The target is a MaoC-like domain-containing protein from Alphaproteobacteria.

Target sequence, possibly one domain of the protein: MPYFEDMNIGDRRELGSFTFTPEGIKAFAAKFDPQPFHLDEEAGRHSVFGGLAASGWHVAATYMRLTVASFQREAAELAARGEKPIVSGPSPGFRELKWLKPVLAGDTLTYVSEITSKRPLESRPQFGFVGFYNTGVNQRGELAFSFMGSVFAARRPIS

Starting minibinder sequence: SYFSLRAFYQFPDADKGFELFFDLYQAKEMGFTDEEVMEIEEKAMKKFKETGDPEEAIKEAKSLI

All structures and binding outcomes here are computed predictions, not laboratory measurements.

Round 1 makes D15Q, K16E and F18L in the binder's second helix, and the variant ranks far worse than the start. Originally, binder Asp15 forms a salt bridge with target Arg65, binder Lys16 lies near the like-charged target Lys31, and binder Phe18 nestles among target Phe28, Phe32, Trp57 and Ala61. The variant cannot be placed reliably. Losing the Asp15 charge or the Phe18 ring may outweigh any relief of repulsion, and the starting design remains the current lead.

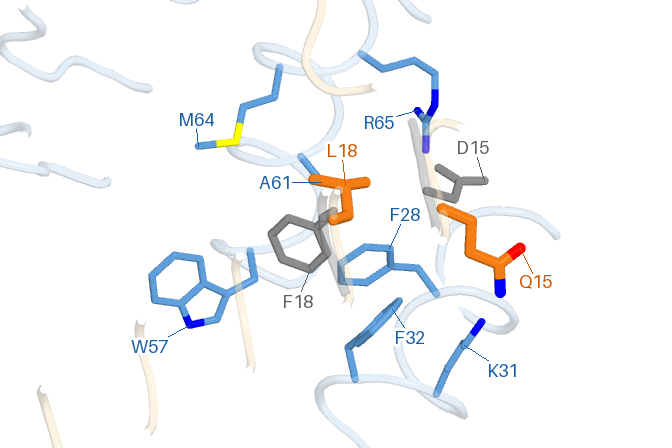
F18L and D15Q overlaid on the earlier pose near target Phe32, Trp57 and Arg65, with old side chains gray, new ones orange and target residues blue. In every panel, a dashed line is a polar contact in that particular model; a bond that most other predictions lack is treated as absent in the text.

Round 2 tries D23A in the same helix, and the modelled interface improves. Neither side chain keeps a contact with the target. Elsewhere, binder Leu5 gains packing against target Gly93, while binder Phe3 loses its packing against target Phe94. This exchange does not clearly explain the gain. D23A is carried forward in the current lead.

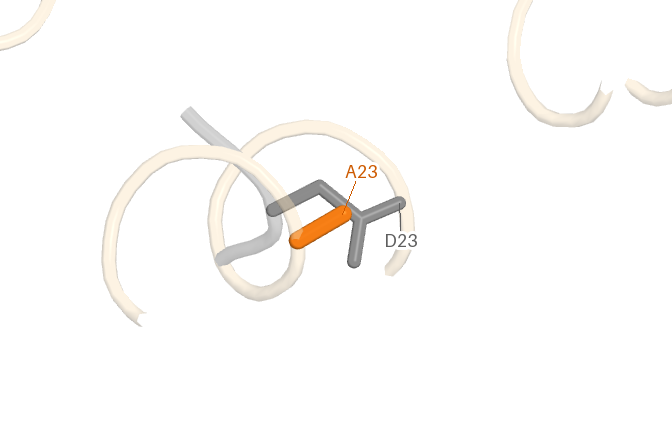
D23A, with no target residue near enough to draw.

Round 3 combines Y2A in the opening loop with E19R and F22S in the second helix, and predicted affinity is much lower. In the lead, binder Tyr2 rests on target Pro92 and Arg95, binder Glu19 pairs with target Lys31 and touches target Phe32, and binder Phe22 covers target Phe32 and Trp57. No dependable binding mode emerges afterward. Removing two rings and putting a positive charge beside a lysine could each contribute. The mutations are dropped.

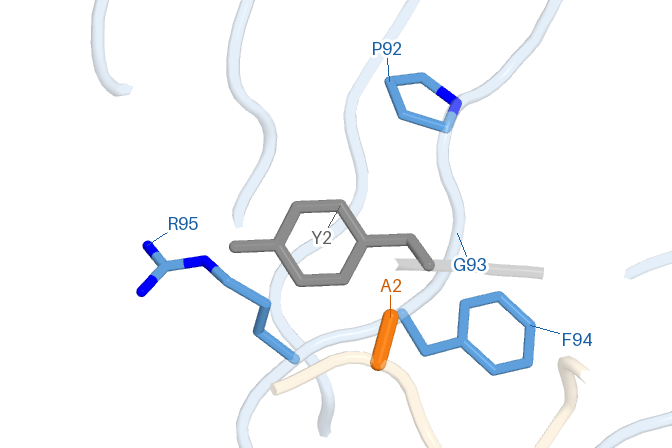
Y2A beside target Pro92, Gly93, Phe94 and Arg95.

In round 4, D15N in the second helix comes out far behind in the prediction. The salt bridge to target Arg65 dwindles to a glancing contact. Binder Phe3 also trades a backbone hydrogen bond with target Gly93 for packing against target Phe94. Asparagine is about the size of aspartate but neutral, which suggests that the charge matters here. The binder keeps Asp15.

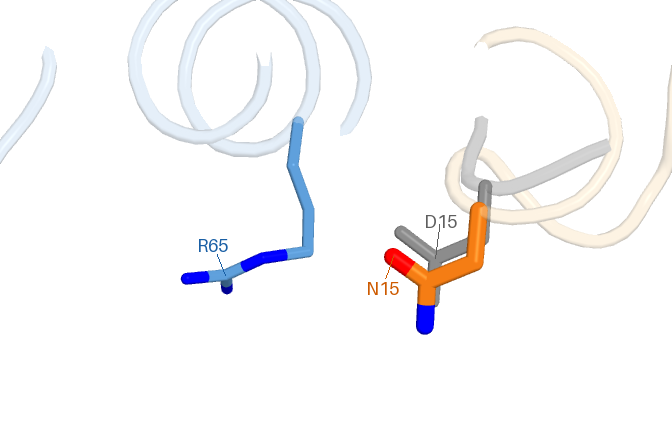
D15N next to target Arg65.

Round 5 brings L5I in the opening loop together with F18V and E19D in the second helix, and the modelled interface deteriorates sharply. Beforehand, binder Leu5 lies against target Met64, Gly93 and Phe94, binder Phe18 fills the aromatic pocket, and binder Glu19 reaches target Lys31. The variant's placement is too uncertain to read. Each mutation preserves hydrophobicity or charge, so shape and reach probably matter, though none can be blamed individually. The lead stands.

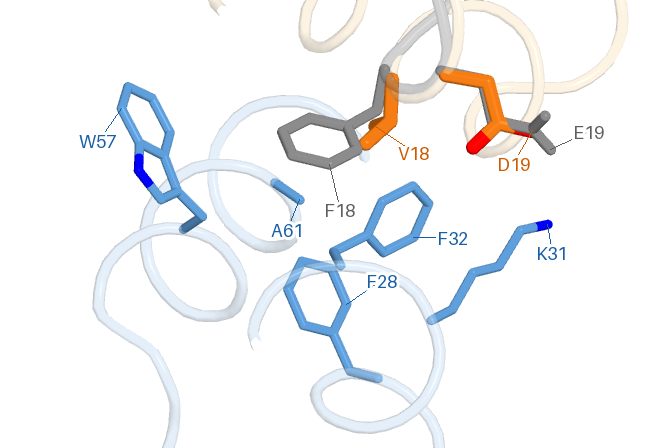
F18V and E19D overlaid on the earlier pose, with target Phe28, Lys31, Phe32, Trp57 and Ala61.

With F22Y in the second helix, the round 6 variant is predicted to bind more weakly. The ring still meets target Phe32 and Trp57, and the tyrosine adds a hydrogen bond to the backbone of target Phe32. However, the binder's opening loop loses contacts with target Pro92 and Gly93, even as it picks up target Phe94. A new hydrogen bond may not repay such losses, or the cost of taking a hydroxyl out of water. Binder Phe22 stays.

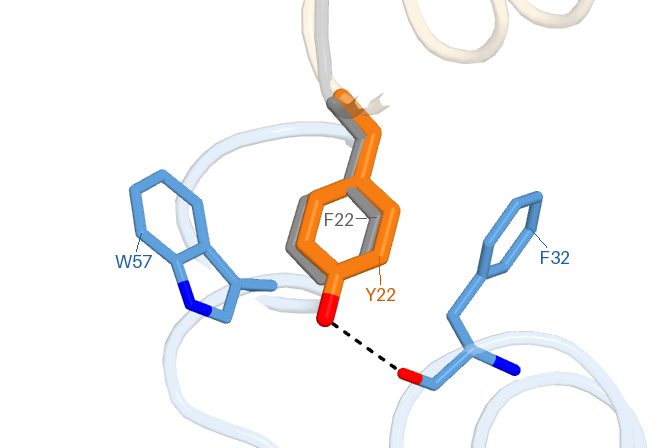
F22Y against target Phe32 and Trp57.

Round 7 makes the same substitution one turn earlier, F18Y, and ranks far worse. The phenylalanine sits among target Phe28, Phe32, Trp57 and Ala61, whereas the tyrosine variant finds no convincing position on the target. Only a hydroxyl has been added, so this pocket seems to lack the room or the polar partner it would need. The lead is unchanged.

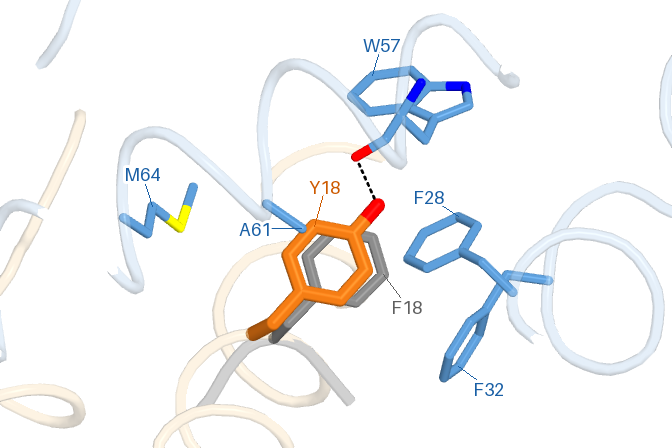
F18Y among target Phe28, Phe32, Trp57, Ala61 and Met64.

Round 8 tests D15E in the second helix, and predicted affinity is lower. The longer acid forms its salt bridge with target Lys31 instead of target Arg65. Binder Leu5, Tyr9 and Ala14 also lose their packing against target Gly93, Met64 and Val68, respectively. Read alongside D15N, this suggests that the position needs both negative charge and aspartate's short reach. The mutation is discarded.

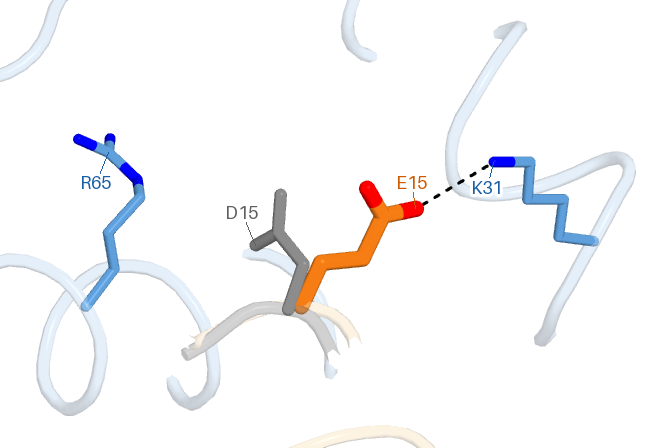
D15E with target Lys31 and Arg65.

In round 9, F48Y in the binder's third helix leaves the ranking essentially unchanged. Neither ring has a lasting contact with the target, which is probably why an extra hydroxyl matters so little here compared with binder positions 18 and 22. The mutation is not adopted.

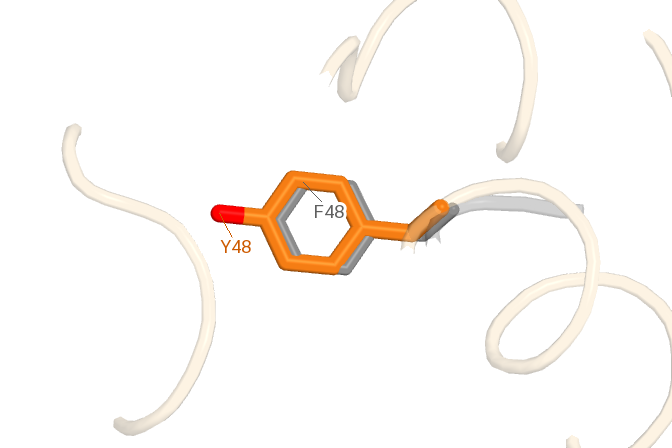
F48Y, with no target residue within drawing range.

Round 10 places F3L in the opening loop, and the design is predicted to bind more tightly. Binder Phe3 has a backbone hydrogen bond to target Gly93, while the leucine only brushes target Gly93 and Phe94. Meanwhile, binder Leu5 takes over from binder Tyr2 in packing against target Pro92. The loop may settle more comfortably with the smaller side chain, but the leucine's own contacts do not account for the gain. F3L joins D23A in the current lead.

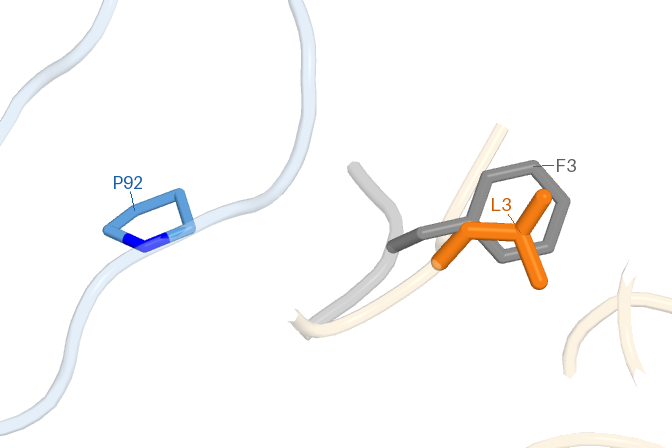
F3L near target Pro92.

Round 11 introduces Q10E in the first helix, P12G in the following loop and E29K in the second helix, and comes out ahead in the prediction. Where binder Pro12 merely grazes target Gln72, the glycine hydrogen-bonds to it through its backbone. Binder Tyr9 also gains packing against target Phe71. Glycine has a flexible backbone and an amide hydrogen that proline lacks, either of which could help. Binder positions 10 and 29 make no consistent target contact, but their contribution cannot be excluded. All three mutations enter the current lead.

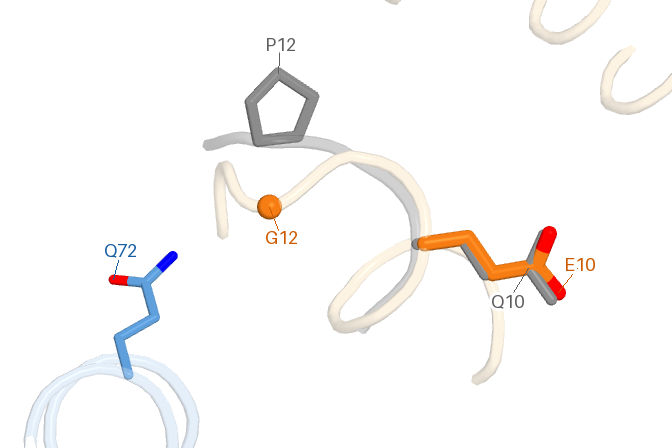
P12G and Q10E, shown with target Gln72.

Round 12 puts F18Y, F22Y and K28Y into the second helix, and predicted binding is far weaker. In the lead, binder Phe18 and Phe22 both press against target Phe32 and Trp57, while binder Lys28 has no regular partner on the target. The variant yields no trustworthy complex. That fits the earlier results for F18Y and F22Y alone and leaves the effect of K28Y unknown. None is kept.

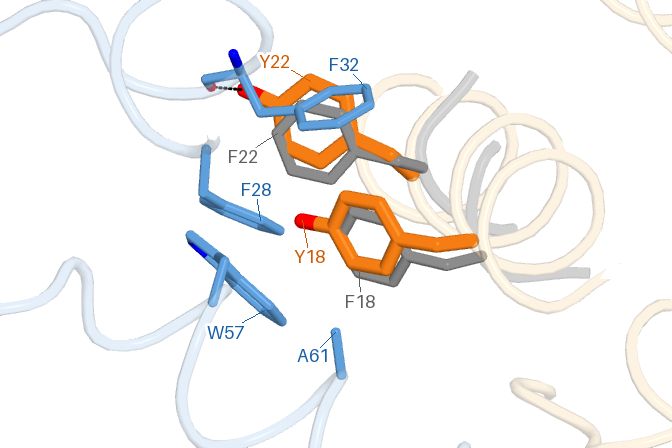
F18Y and F22Y beside target Phe28, Phe32, Trp57 and Ala61.

In round 13, F18W ranks worse than the current lead. Tryptophan preserves this second-helix position's contacts with target Phe28, Phe32, Trp57 and Ala61 and also reaches target Ala60, but binder Tyr9 loses its packing against target Val68. The pocket appears to admit a larger ring at some cost to the fit nearby. The binder retains Phe18.

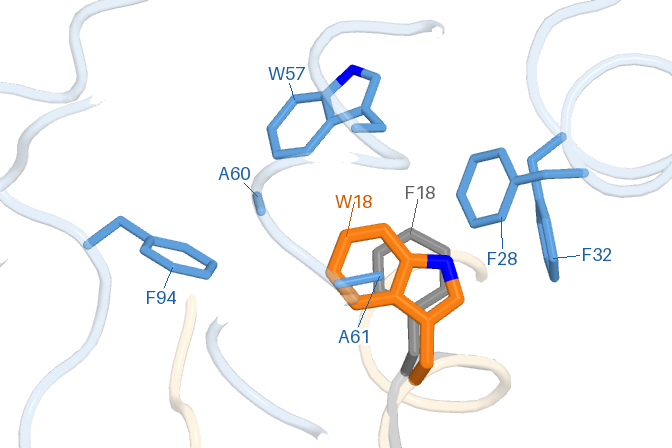
F18W among target Phe28, Phe32, Trp57, Ala60, Ala61 and Phe94.

Round 14 joins L3D and S4T in the opening loop to E19S in the second helix, and the modelled interface deteriorates greatly. The two loop positions, previously in faint contact, now engage: binder Asp3 meets target Pro90, and binder Thr4 hydrogen-bonds to the backbone of target Ser91 and leans on target Gly93. Binder Ser19 still touches target Phe32, but the salt bridge to target Lys31 is gone.

The whole binder also shifts. Its Leu5 leaves target Gly93 and Phe94 for target Val68, its Phe8 gains target Arg65 and Val68, and its Tyr9 loses target Met64. The new contacts apparently fail to offset the lost ones, and the lead holds.

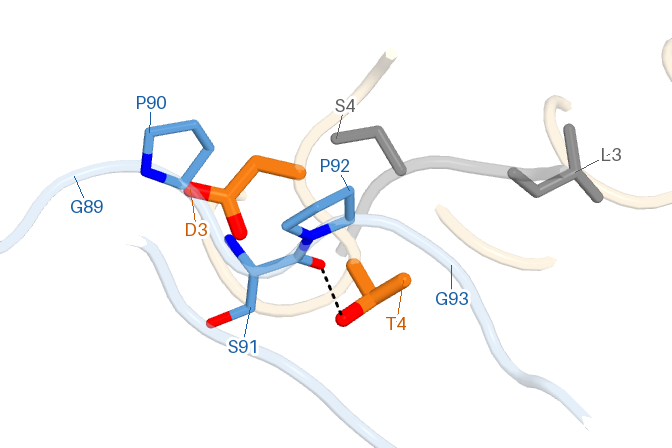
S4T and L3D along the target stretch from Gly89 to Gly93.

Round 15 makes L5A in the opening loop, F8I in the first helix and A14I in the second, and falls far behind in the prediction. Binder Ala5 only skims target Met64, Pro92 and Gly93, where leucine packs firmly, and no longer reaches target Phe94. Binder Ile8 keeps the contact with target Met64, and binder Ile14 keeps target Arg65 but loses target Val68.

Binder Tyr2 and Leu3 gain contacts along the target's loop, yet the packing against target Phe71, the hydrogen bond to target Gln72 and the salt bridge to target Lys31 all disappear. Shrinking one side chain while enlarging another may disturb the binder's seating, although no single cause is isolated. The set is rejected.

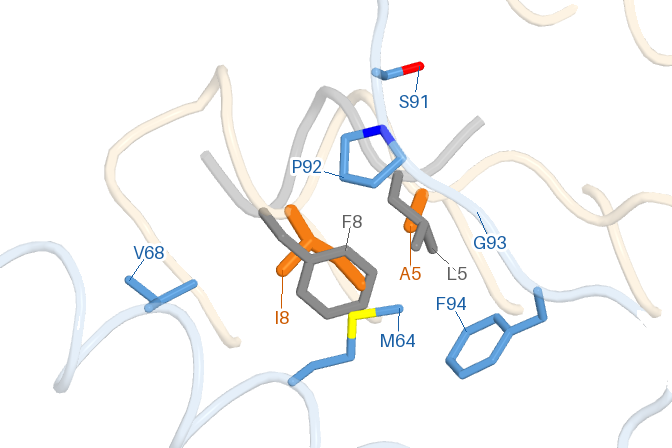
L5A and F8I near target Met64, Val68, Pro92, Gly93 and Phe94.

Round 16 tries F18L alone, and predicted affinity is far lower. Leucine still touches target Phe32 and Ala61 but loses target Phe28 and Trp57. Binder Phe22 picks up target Phe28 and binder Leu3 engages target Phe94, while binder Tyr9 and Glu19 lose packing against target Val68 and Phe32, respectively. A smaller aliphatic side chain seems unable to fill this pocket as a flat ring does. The lead keeps Phe18.

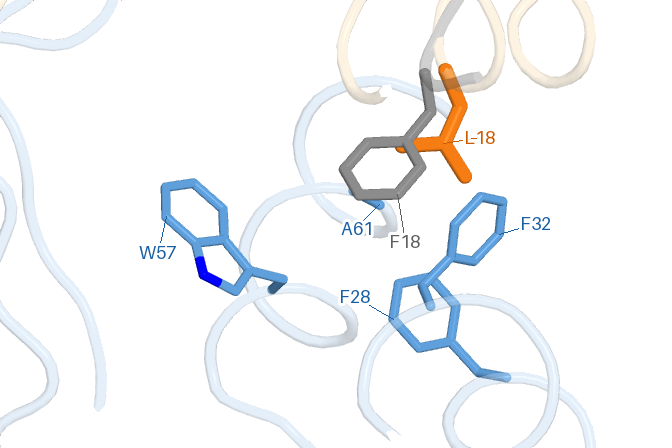
F18L with target Phe28, Phe32, Trp57 and Ala61.

The best design overall is the lead from round 11. It carries F3L, Q10E, P12G, D23A and E29K, ranks far better than the start, and has a confidently predicted interface.

Final sequence: SYLSLRAFYEFGDADKGFELFFALYQAKKMGFTDEEVMEIEEKAMKKFKETGDPEEAIKEAKSLI

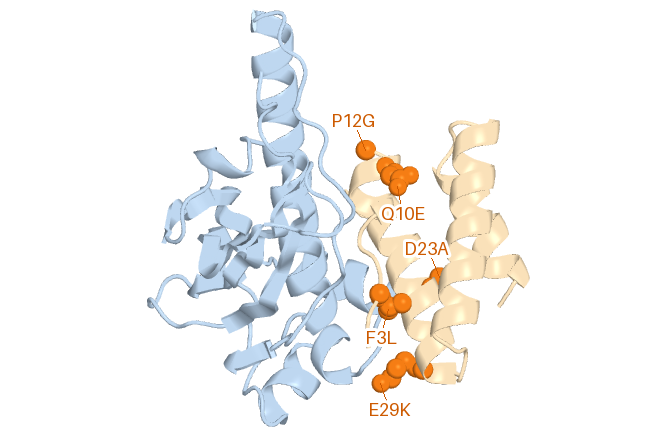
The final complex, with the target pale blue, the binder pale orange and side chains that differ from the start as orange spheres.

Against this target, the predictions favor a hydrophobic binder face centered on Phe18, whose plain ring suits the pocket of target Phe28, Phe32, Trp57 and Ala61. Binder Phe21, Phe22 and Tyr25 extend the packing around target Trp57, though of these only position 22 is varied. Two acids accompany this core: binder Asp15 for target Arg65, and binder Glu19 for target Lys31, the latter tested only in combinations.

Nearby, the favored design covers target Met64 with binder Leu5, Phe8 and Tyr9, sets the small binder Ala14 against target Arg65 and Val68, and offers the backbone of binder Gly12 to target Gln72. Leucine at binder position 3 and alanine at 23 are also preferred, for less evident reasons. The predictions argue against a smaller, larger or hydroxyl-bearing side chain at binder position 18, tyrosine at 22, and neutralizing or lengthening the aspartate at 15.